# Fitting a nanobody to a pyocin immunity protein

This site on a Pseudomonas pyocin immunity protein posed a problem of mixed chemistry. Aromatic and polar side chains shared its strands, while the surrounding loops interspersed acidic residues with prolines and aliphatic groups. A binder had to cover the nonpolar surface without leaving buried polar groups short of partners.

Target sequence: MNSAELEVYLRSLGRGYDELVEEGVVEKSRFIEVYPGALTLYISIEAGFDLAFVSETKEFEAIFLTLRKLVTEEPIFIGTLPEPYGFCRNRDEVHRAFGVPRRSKEAFRMPDPLGKVGGWDAYELEGERHRDIEIVFKYDVNLNVTCLAFSLKRNNT

Starting nanobody (VHH): QVQLQESGGGLVQAGGSLRLSCAASGTTLSGQYMGWYRQAPGKQREWVAGITGSDKTDYADFVKGRFTISRDNAKNTVFLQMNSLKPEDTAVYYCNRIMQAAMNENEPWGKGTQVTVSS

Predicted starting complex, target first:
Amino acid sequence: MNSAELEVYLRSLGRGYDELVEEGVVEKSRFIEVYPGALTLYISIEAGFDLAFVSETKEFEAIFLTLRKLVTEEPIFIGTLPEPYGFCRNRDEVHRAFGVPRRSKEAFRMPDPLGKVGGWDAYELEGERHRDIEIVFKYDVNLNVTCLAFSLKRNNT
Amino acid sequence: QVQLQESGGGLVQAGGSLRLSCAASGTTLSGQYMGWYRQAPGKQREWVAGITGSDKTDYADFVKGRFTISRDNAKNTVFLQMNSLKPEDTAVYYCNRIMQAAMNENEPWGKGTQVTVSS
């Protein structure tokens, strides 16, 4: 994946599924429902590269890149990430690239089989092209980045 | 819009068997890591069993040797065969696709299917 490809998806956050299909940003795809009646539906672009949509409105709400396994045989994204994300393989490198996180969480336990994880750091990506996008780096217990999430920052309190 | 549906729960006597189903429509379970969870009244939800995209299986210690998770791609369904049931297995059982991106600390779950094991 290159910077131009990622930017297309980032600019598309908040838009409707049908609109994105019509424009050729997303191919018409079968949604993945994680549990019966899930509020979020997913489309897999490729291994470890998933788009999330609000089930009721079909609004494009998040991009997920799974970079390391937390469970056996989990699909991971093995493509090249553009700078600066490609340099952020662990928490130290994330802090070096993005500084002090806006929000963070210390190590905690996810439901099995995921188990113990190393928490996460959230950053606000600002600028004309990002429209207040929030990025979250999720870590394993060794503080390696396992998942990268992009979503529209909502002033949701 | 329901794309996954749990079924197969019911009332059974201790030592009996039930087969739970998690059937999908409009989406595929083939190649997906699927799991079963359960929650008894007043207790925390706990993982029961999982089946990877390549059909490798794993189980919580409290069900090993009694429960079997399986997949039938032709039916687009994941099963949990529960044998030698005990009153302690009484719970609502939930199926989930196990997906790092989708698992979060506040995610709601479906209705599940009730299993009641009488002594």
């Amino acid at each position: 994946m290159n910077s131009a490809e990622l930017e297309v998806y980032l600019r598309s956050l908040g838009r409707g599924y049908d609109e994105l299909v019509e424009e050729g940003v997303v191919e018409k795809s079968r949604f993945i429902e994680v549990y019966p009646g899930a509020l979020t539906l997913y489309i897999s672009i490729e291994a470890g590269f998933d788009l999330a949509f609000v089930s009721e409105t079909k609004e494009f709400e998040a991009i997920f890149l799974t970079l390391r396994k937390l469970v056996t045989e989990e699909p991971i994204f093995i493509g090249t990430l553009p700078e600066p994300y490609g340099f952020c393989r662990n928490r130290d490198e994330v802090h070096r690239a993005f500084g002090v996180p806006r929000r963070s969480k210390e190590a905690f336990r996810m439901p099995d089989p995921l188990g113990k994880v190393g928490g996460w750091d959230a950053y606000e990506l600002e600028g004309e092209r990002h429209r207040d996008i929030e990025i979250v780096f999720k870590y394993d217990v060794n503080l390696n980045v396992t998942c990268l999430a992009f979503s529209l920052k909502r002033n949701n309190t | 819009q329901v794309q996954l549906q749990e079924s197969g729960g019911g009332l059974v006597q201790a030592g009996g068997s039930l087969r739970l189903s998690c059937a999908a429509s409009g989406t595929t379970l083939s190649g997906q890591y699927m799991g079963w969870y359960r929650q008894a009244p007043g207790k925390q939800r706990e993982w029961v069993a999982g089946i990877t995209g390549s059909d490798k299986t794993d189980y919580a210690d409290f069900v090993k040797g009694r429960f079997t998770i399986s997949r039938d791609n032709a039916k687009n369904t994941v099963f949990l065969q529960m044998n030698s049931l005990k009153p302690e297995d009484t719970a609502v059982y939930y199926c989930n696709r196990i997906m790092q991106a989708a698992m979060n600390e506040n995610e709601p779950w479906g209705k599940g299917t009730q299993v009641t094991v009488s002594s």

Residues are numbered sequentially along each chain, not by an antibody scheme. All structures and effects described here came from computation, and none from experiment.

In the starting model, the binder's CDR3 lay across the target's Y42 and F64, CDR2 met target E73, and the framework touched target E33, P36 and D112. Each step applied edits to the reference, meaning the best design so far, which was initially this one. Edits always refer to the binder.

## Step 1

D55→G + A101→N + M103→P + E105→P ranked lower than the reference. In CDR3, N101 formed hydrogen bonds with target Y42, T66 and K138, but P103 gave up methionine's contacts with target P111 and L114, and P105 lost the salt bridge to target K105. Position 55 in CDR2 had no lasting contact either way. The pose shifted, perhaps because the prolines constrained the loop.

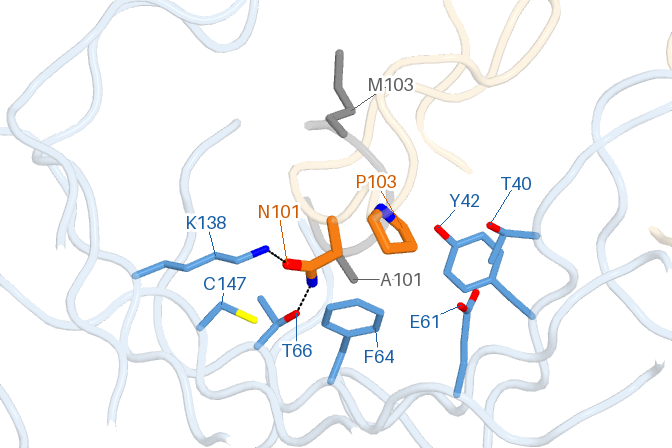
A101→N and M103→P near target Y42, F64, T66 and K138, with old side chains gray, new ones orange and target residues blue. Dashes in these pictures mark polar contacts in a single prediction; the text goes by what most predictions agree on, which may be fewer bonds.

## Step 2

M99→I + E105→M also ranked lower. M99 had rested against target Y42 and D50, whereas the shorter, branched isoleucine only grazed other residues. M105 found target P111 but could not pair with target K105. Lost reach and lost charge pairing were both plausible costs.

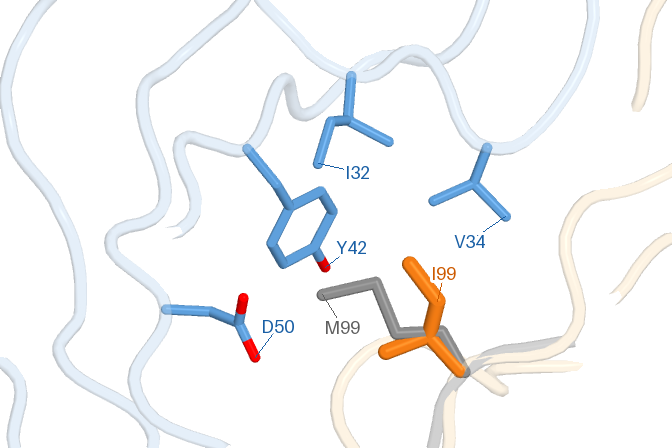
M99→I with target I32, V34, Y42 and D50.

## Step 3

G26→Q + S54→H + Q100→Y + E105→Q ranked far lower, and no reliable pose emerged. Q100 of CDR3 had hydrogen-bonded to target E74, T146 and the R68 backbone, an arrangement that a rigid tyrosine would struggle to reproduce. The edits also replaced S54, a partner of target E73, neutralized E105 and enlarged a marginal CDR1 residue, so no single cause stood out.

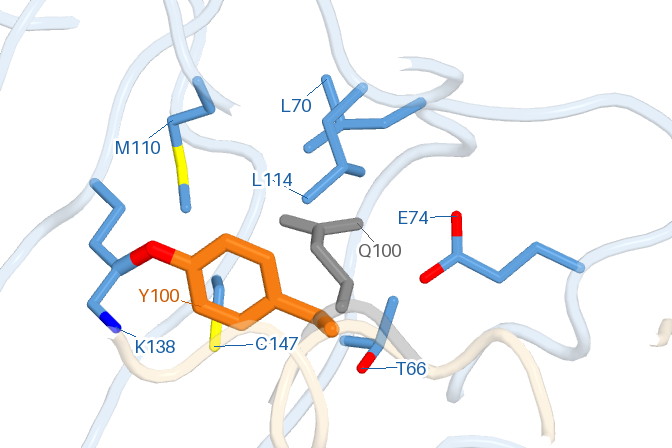
Q100→Y among target T66, L70, E74 and L114.

## Step 4

T28→D + Y33→L + A101→V + E107→M ranked higher and became the reference. L33 in CDR1 kept the contact with target V71 and added E74. V101 touched both target Y42 and F64, where alanine had reached only F64, suggesting that a slightly larger hydrocarbon suited this aromatic patch.

Position 28 stayed out of contact, M107 did not retain glutamate's contact with target Y35, and binder P108 lost its backbone hydrogen bond to that residue. The added packing may have outweighed these losses, though no edit was tested alone.

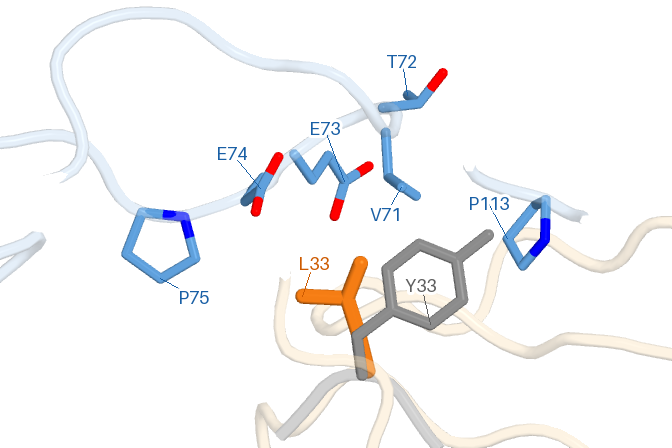
Y33→L beside target V71, E73 and E74.

## Step 5

With G26→D + N104→R, the design ranked higher again, and both edits were carried forward in the new reference. D26 only skimmed target R30, as glycine had. R104 brushed target T40 in addition to M110 and P111. Elsewhere, binder M103 regained target P111 and Q100 lost target L114. These modest changes did not clearly explain the gain.

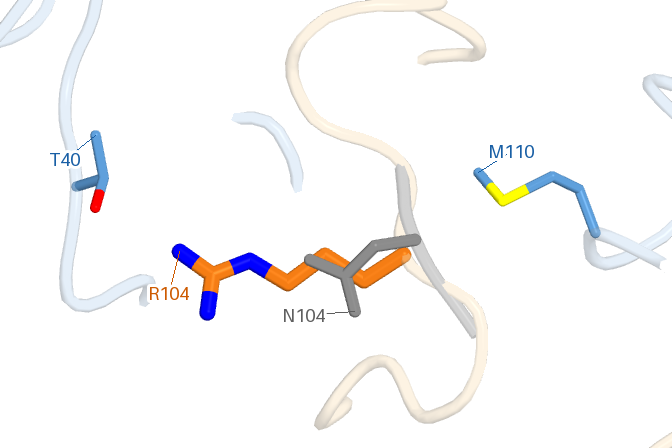
N104→R near target T40 and M110.

## Step 6

T52→N + R97→F + Q100→K + M107→V ranked far lower, with no dependable placement. Each replaced residue had been engaged: T52 with target E73, R97 with target I32 and V34, Q100 with its polar partners, and M107, in this reference, with target Y35. Lysine could donate hydrogen bonds but not accept them as glutamine did, one possible mismatch among several.

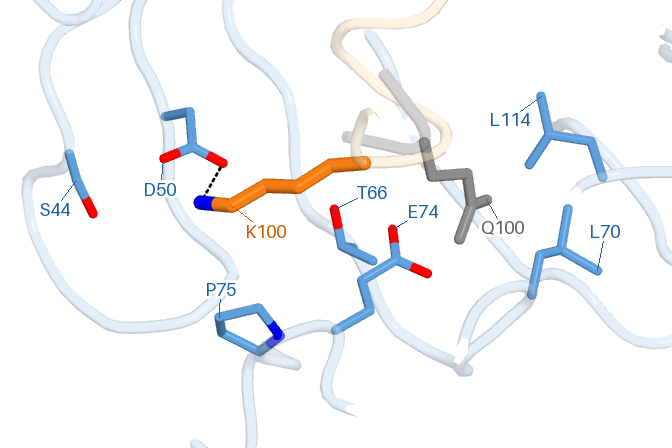
Q100→K with target D50, T66, L70 and E74.

## Step 7

The pair D26→E + Q100→M ranked far below the reference and left the pose uncertain. Position 26 had been peripheral, making Q100 the likelier cause. Methionine was similar in size to glutamine but lacked its amide, which suggested that filling the space near target E74 and T146 was not enough.

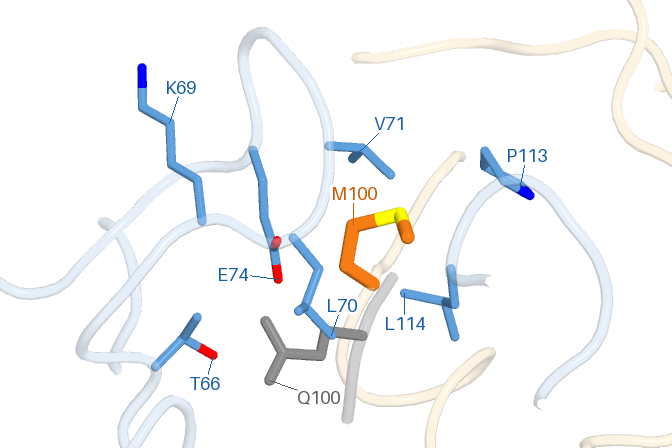
Q100→M among target T66, L70, E74 and L114.

## Step 8

N96→Y + R97→D + M99→K + A102→V ranked lower. K99 formed a salt bridge with target D50, while Y96 remained marginal. D97 kept the backbone hydrogen bond to target V34 but no longer reached I32, and V102 exchanged target V34 and Y42 for L114. Binder Q100 also lost its bond to the target R68 backbone. The new charge pair apparently did not offset the disturbance along CDR3.

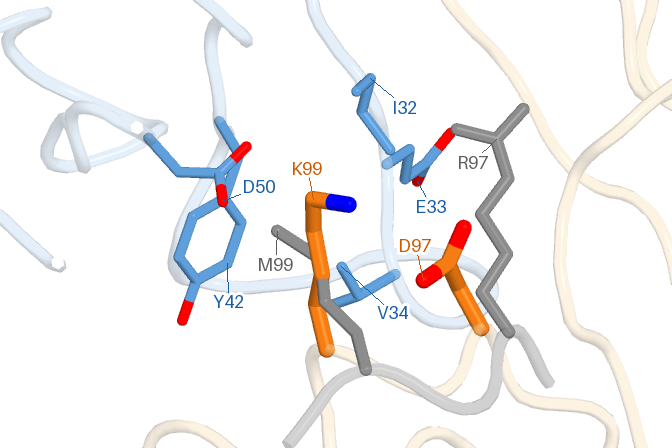
M99→K and R97→D with target I32, V34, Y42 and D50.

## Step 9

L33→Y + A102→V + R104→K + E105→W ranked much lower. The restored tyrosine lost target E74, V102 lost target Y42, and K104 made only glancing contacts. W105 lay against target M110, surrendering the salt bridge to target K105 and the contact with F108. Binder M103 also left target P111. Greater bulk seemed a poor substitute for the existing fit.

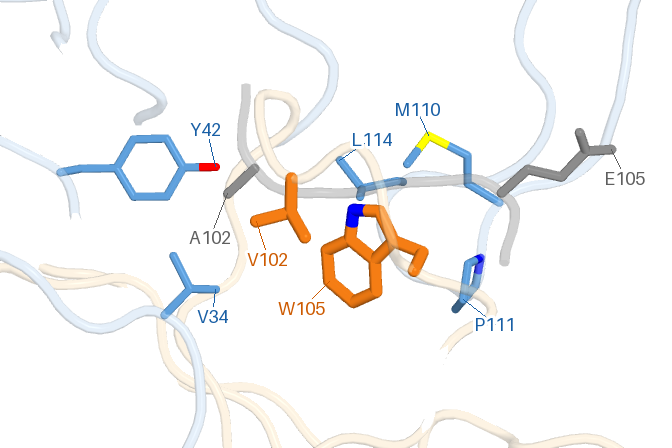
E105→W and A102→V near target V34, Y42 and M110, with the old binder laid onto the new pose.

## Step 10

D26→E + L33→F + T52→I + A102→L ranked far lower and could not be placed with confidence. Isoleucine removed the hydroxyl that T52 had offered target E73. Larger side chains also replaced L33, beside target V71, and A102, against target V34 and Y42. Either lost hydrogen bonding or an altered fit could have been responsible.

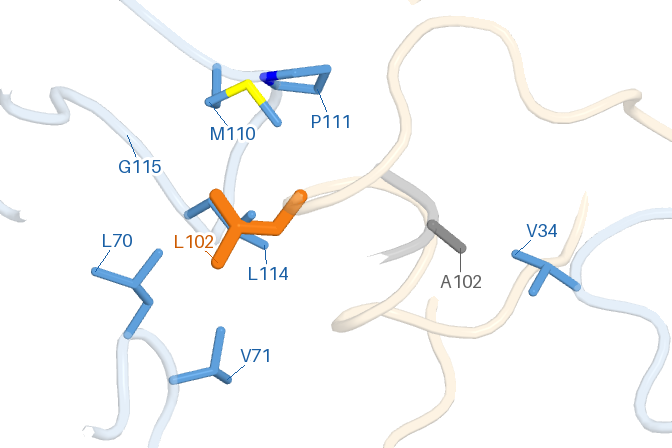
A102→L near target V34, P111 and L114, with the variant laid onto the earlier design's pose.

## Step 11

For Q100→D + R104→S, the ranking was again far lower, without a credible pose. Aspartate would have brought a negative charge close to target E74 while removing the side-chain hydrogen-bond donor, a plausible conflict. The edits also undid the arginine introduced in step 5, so that contribution could not be separated.

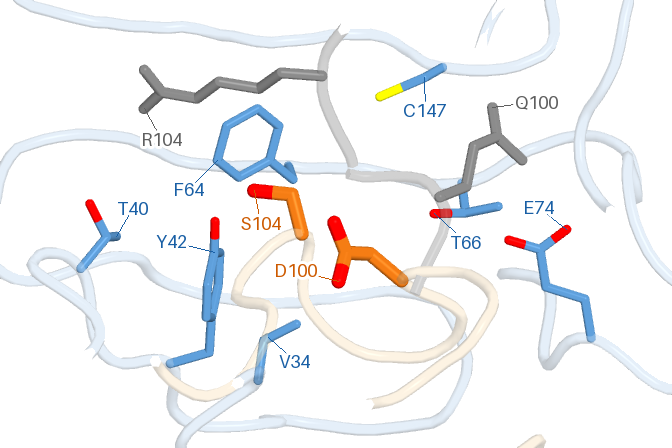
Q100→D and R104→S near target T40, T66 and E74, with the variant laid onto the earlier design's pose.

## Step 12

G53→R + M99→R + Q100→S + A102→Y ranked about level with the reference, which was retained. S100 preserved hydrogen bonding to target E74, though not to R68 or T146. R99 left target Y42 but formed a salt bridge with D50, while R53 in CDR2 only grazed target E73 and P75. Y102 kept alanine's partners, target V34 and Y42, so position 102 did not strictly require a small residue. Gains and losses may have cancelled.

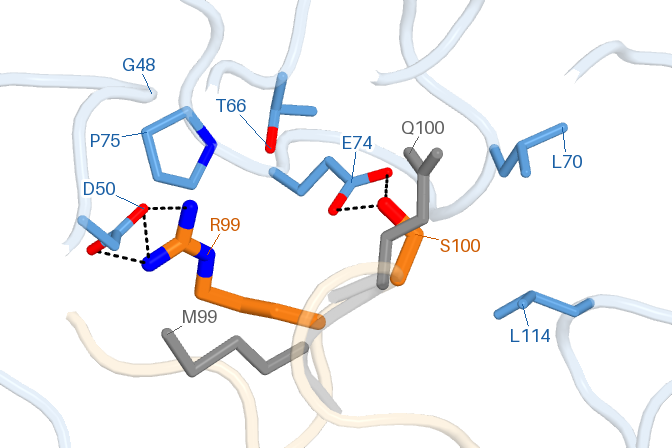
Q100→S and M99→R with target D50, L70, E74 and P75.

## Step 13

V101→F + P108→W ranked far lower. F101 added target D50 to valine's aromatic partners, and W108 still met target Y35. However, binder M103 lost target P111, and M107 lost target Y35. The large rings may have displaced their CDR3 neighbours, and phenylalanine offered the D50 carboxylate no polar partner.

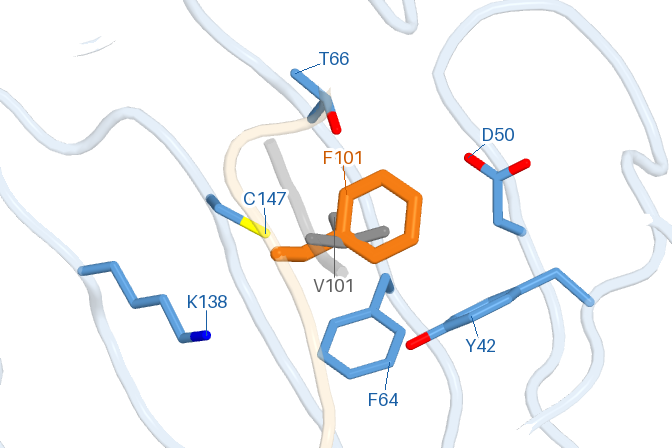
V101→F against target Y42, D50 and F64.

## Step 14

A far lower ranking followed G53→M + Q100→E + E105→K + P108→S, and the pose was unresolved. In the reference geometry, E100 would have faced target E74 and the binder's new lysine would have faced target K105, setting like charges together. Repulsion was a reasonable inference, although the edits also enlarged G53 and removed the proline ring beside target Y35.

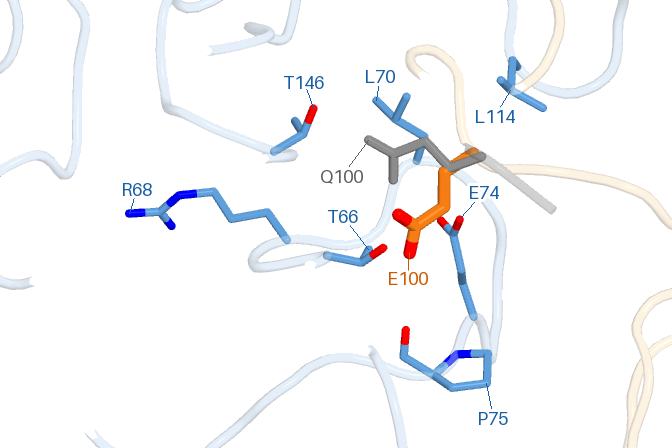
Q100→E near target R68, E74 and T146, with the variant laid onto the earlier design's pose.

## Step 15

T52→F + R97→Q + R104→L + E105→G ranked far beneath the reference, with no trustworthy pose. Phenylalanine could not replace threonine's hydrogen bond to target E73, and glycine could not pair with target K105. CDR3 simultaneously lost the arginine lying along target I32 and V34 and the one at its periphery, leaving several possible causes.

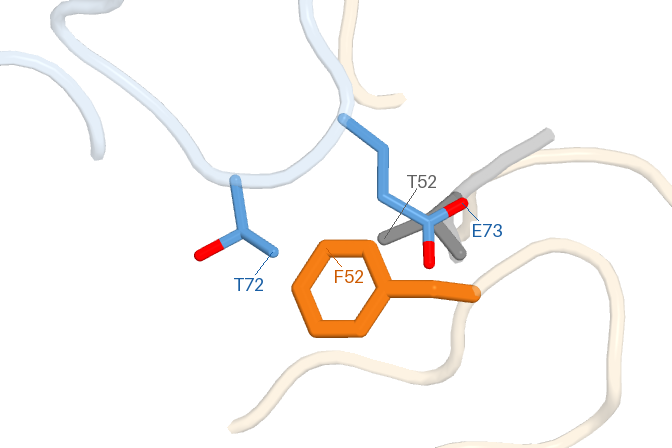
T52→F beside target T72 and E73.

## Step 16

T27→L + S54→I + V101→I + P108→R ranked lower, although each new side chain found a partner. L27 reached target I32, I101 added target D50, and R108 added target L39. I54 still touched target E73 but lost serine's hydrogen bonds, and binder T52 lost its bond to E73 too. Binder L33 and M99 left target V71 and Y42, respectively. Leaving the E73 carboxylate less well satisfied may have cost more than the new packing returned.

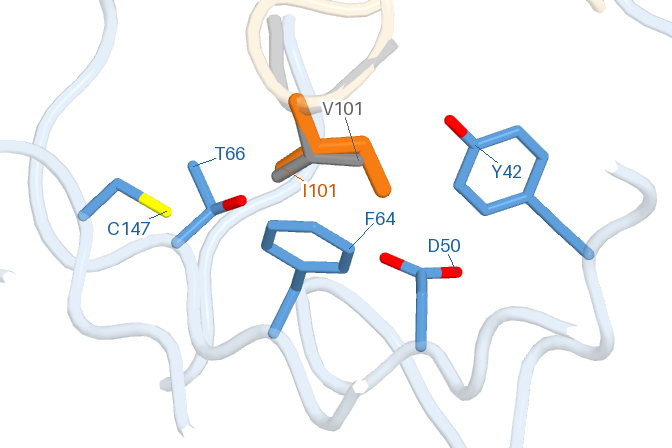
V101→I with target Y42, D50 and F64.

## Step 17

M99→I + V101→Q + M103→L + M107→L ranked much lower. I99 kept target Y42, and Q101 hydrogen-bonded to target Y42, D50 and T66. But L103 moved from target P111 and L114 to E61, A62 and F64, and L107 lost target Y35. Binder Q100 traded its backbone bond to target E74 for one to K138. As in step 1, new polar bonds at position 101 accompanied a displaced residue 103 and did not rescue the design.

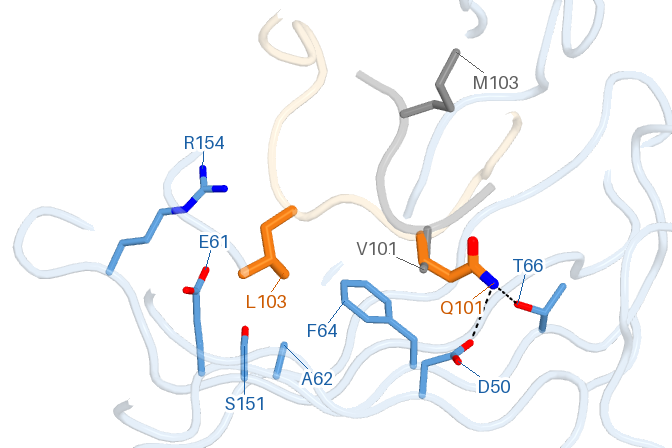
V101→Q and M103→L with target D50, E61, A62, F64 and T66.

## Step 18

T52→Y + Q100→F ranked far lower and yielded no convincing pose. Bulky rings replaced the compact hydroxyl group at target E73 and the amide at target E74. Crowding and lost hydrogen bonds were both likely, but the two edits could not be disentangled.

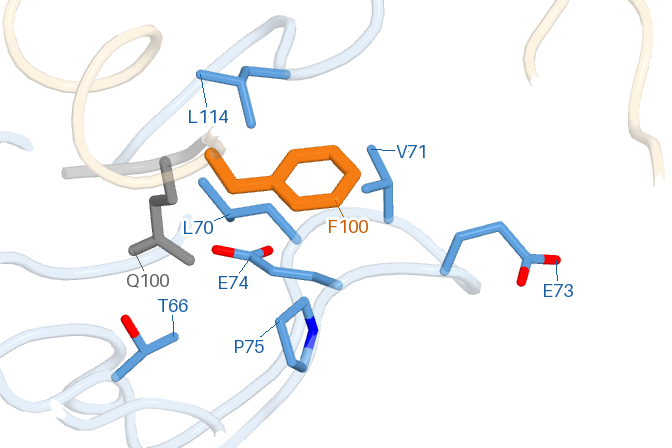
Q100→F among target L70, E73, E74 and L114.

## What the target asked of a binder

The best design was the reference from step 5. It carried G26→D + T28→D + Y33→L + A101→V + N104→R + E107→M, ranked higher than the start and had a confidently predicted interface.

Final sequence: QVQLQESGGGLVQAGGSLRLSCAASDTDLSGQLMGWYRQAPGKQREWVAGITGSDKTDYADFVKGRFTISRDNAKNTVFLQMNSLKPEDTAVYYCNRIMQVAMRENMPWGKGTQVTVSS

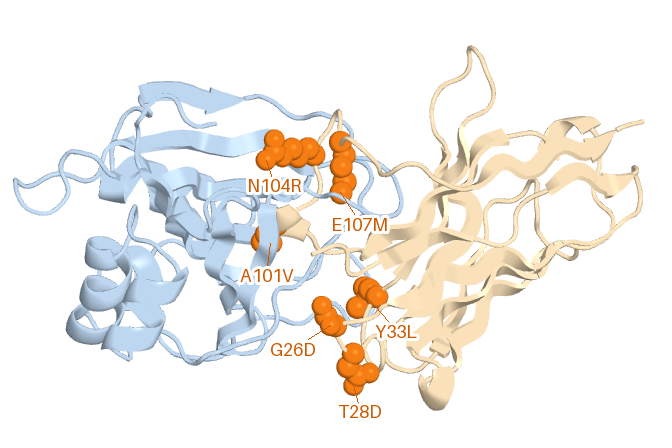
The final complex, with the target pale blue, the binder pale orange and side chains that differ from the start as orange spheres.

Since edits always came in groups, the preferences at individual positions remained inferences. The predictions favored neutral hydrogen-bond donors at the target's acidic loop: binder T52 and S54 for target E73, supported by a salt bridge from binder K56, and Q100 for target E74, T146 and the R68 backbone. Serine was the only replacement at position 100 found in a design that held its rank.

On the nonpolar surfaces, they favored moderate side chains: binder L33 at target V71, V101 at target Y42 and F64, and M103 at target P111 and L114. Binder M99 and A102 covered target Y42, although arginine and tyrosine were tolerated there in one combination. Around this core, binder R97 lay along target I32 and V34, M107 and P108 met target Y35, and the unedited framework contacted target E33, P36 and D112. Binder E105 paired with target K105, and every design that replaced it ranked lower.

The predictions disfavored charged or hydrophobic residues at binder position 100, loss of the small hydroxyl side chains facing target E73, anything larger or more polar than valine at position 101, and new contacts gained at the expense of the existing CDR3 fit.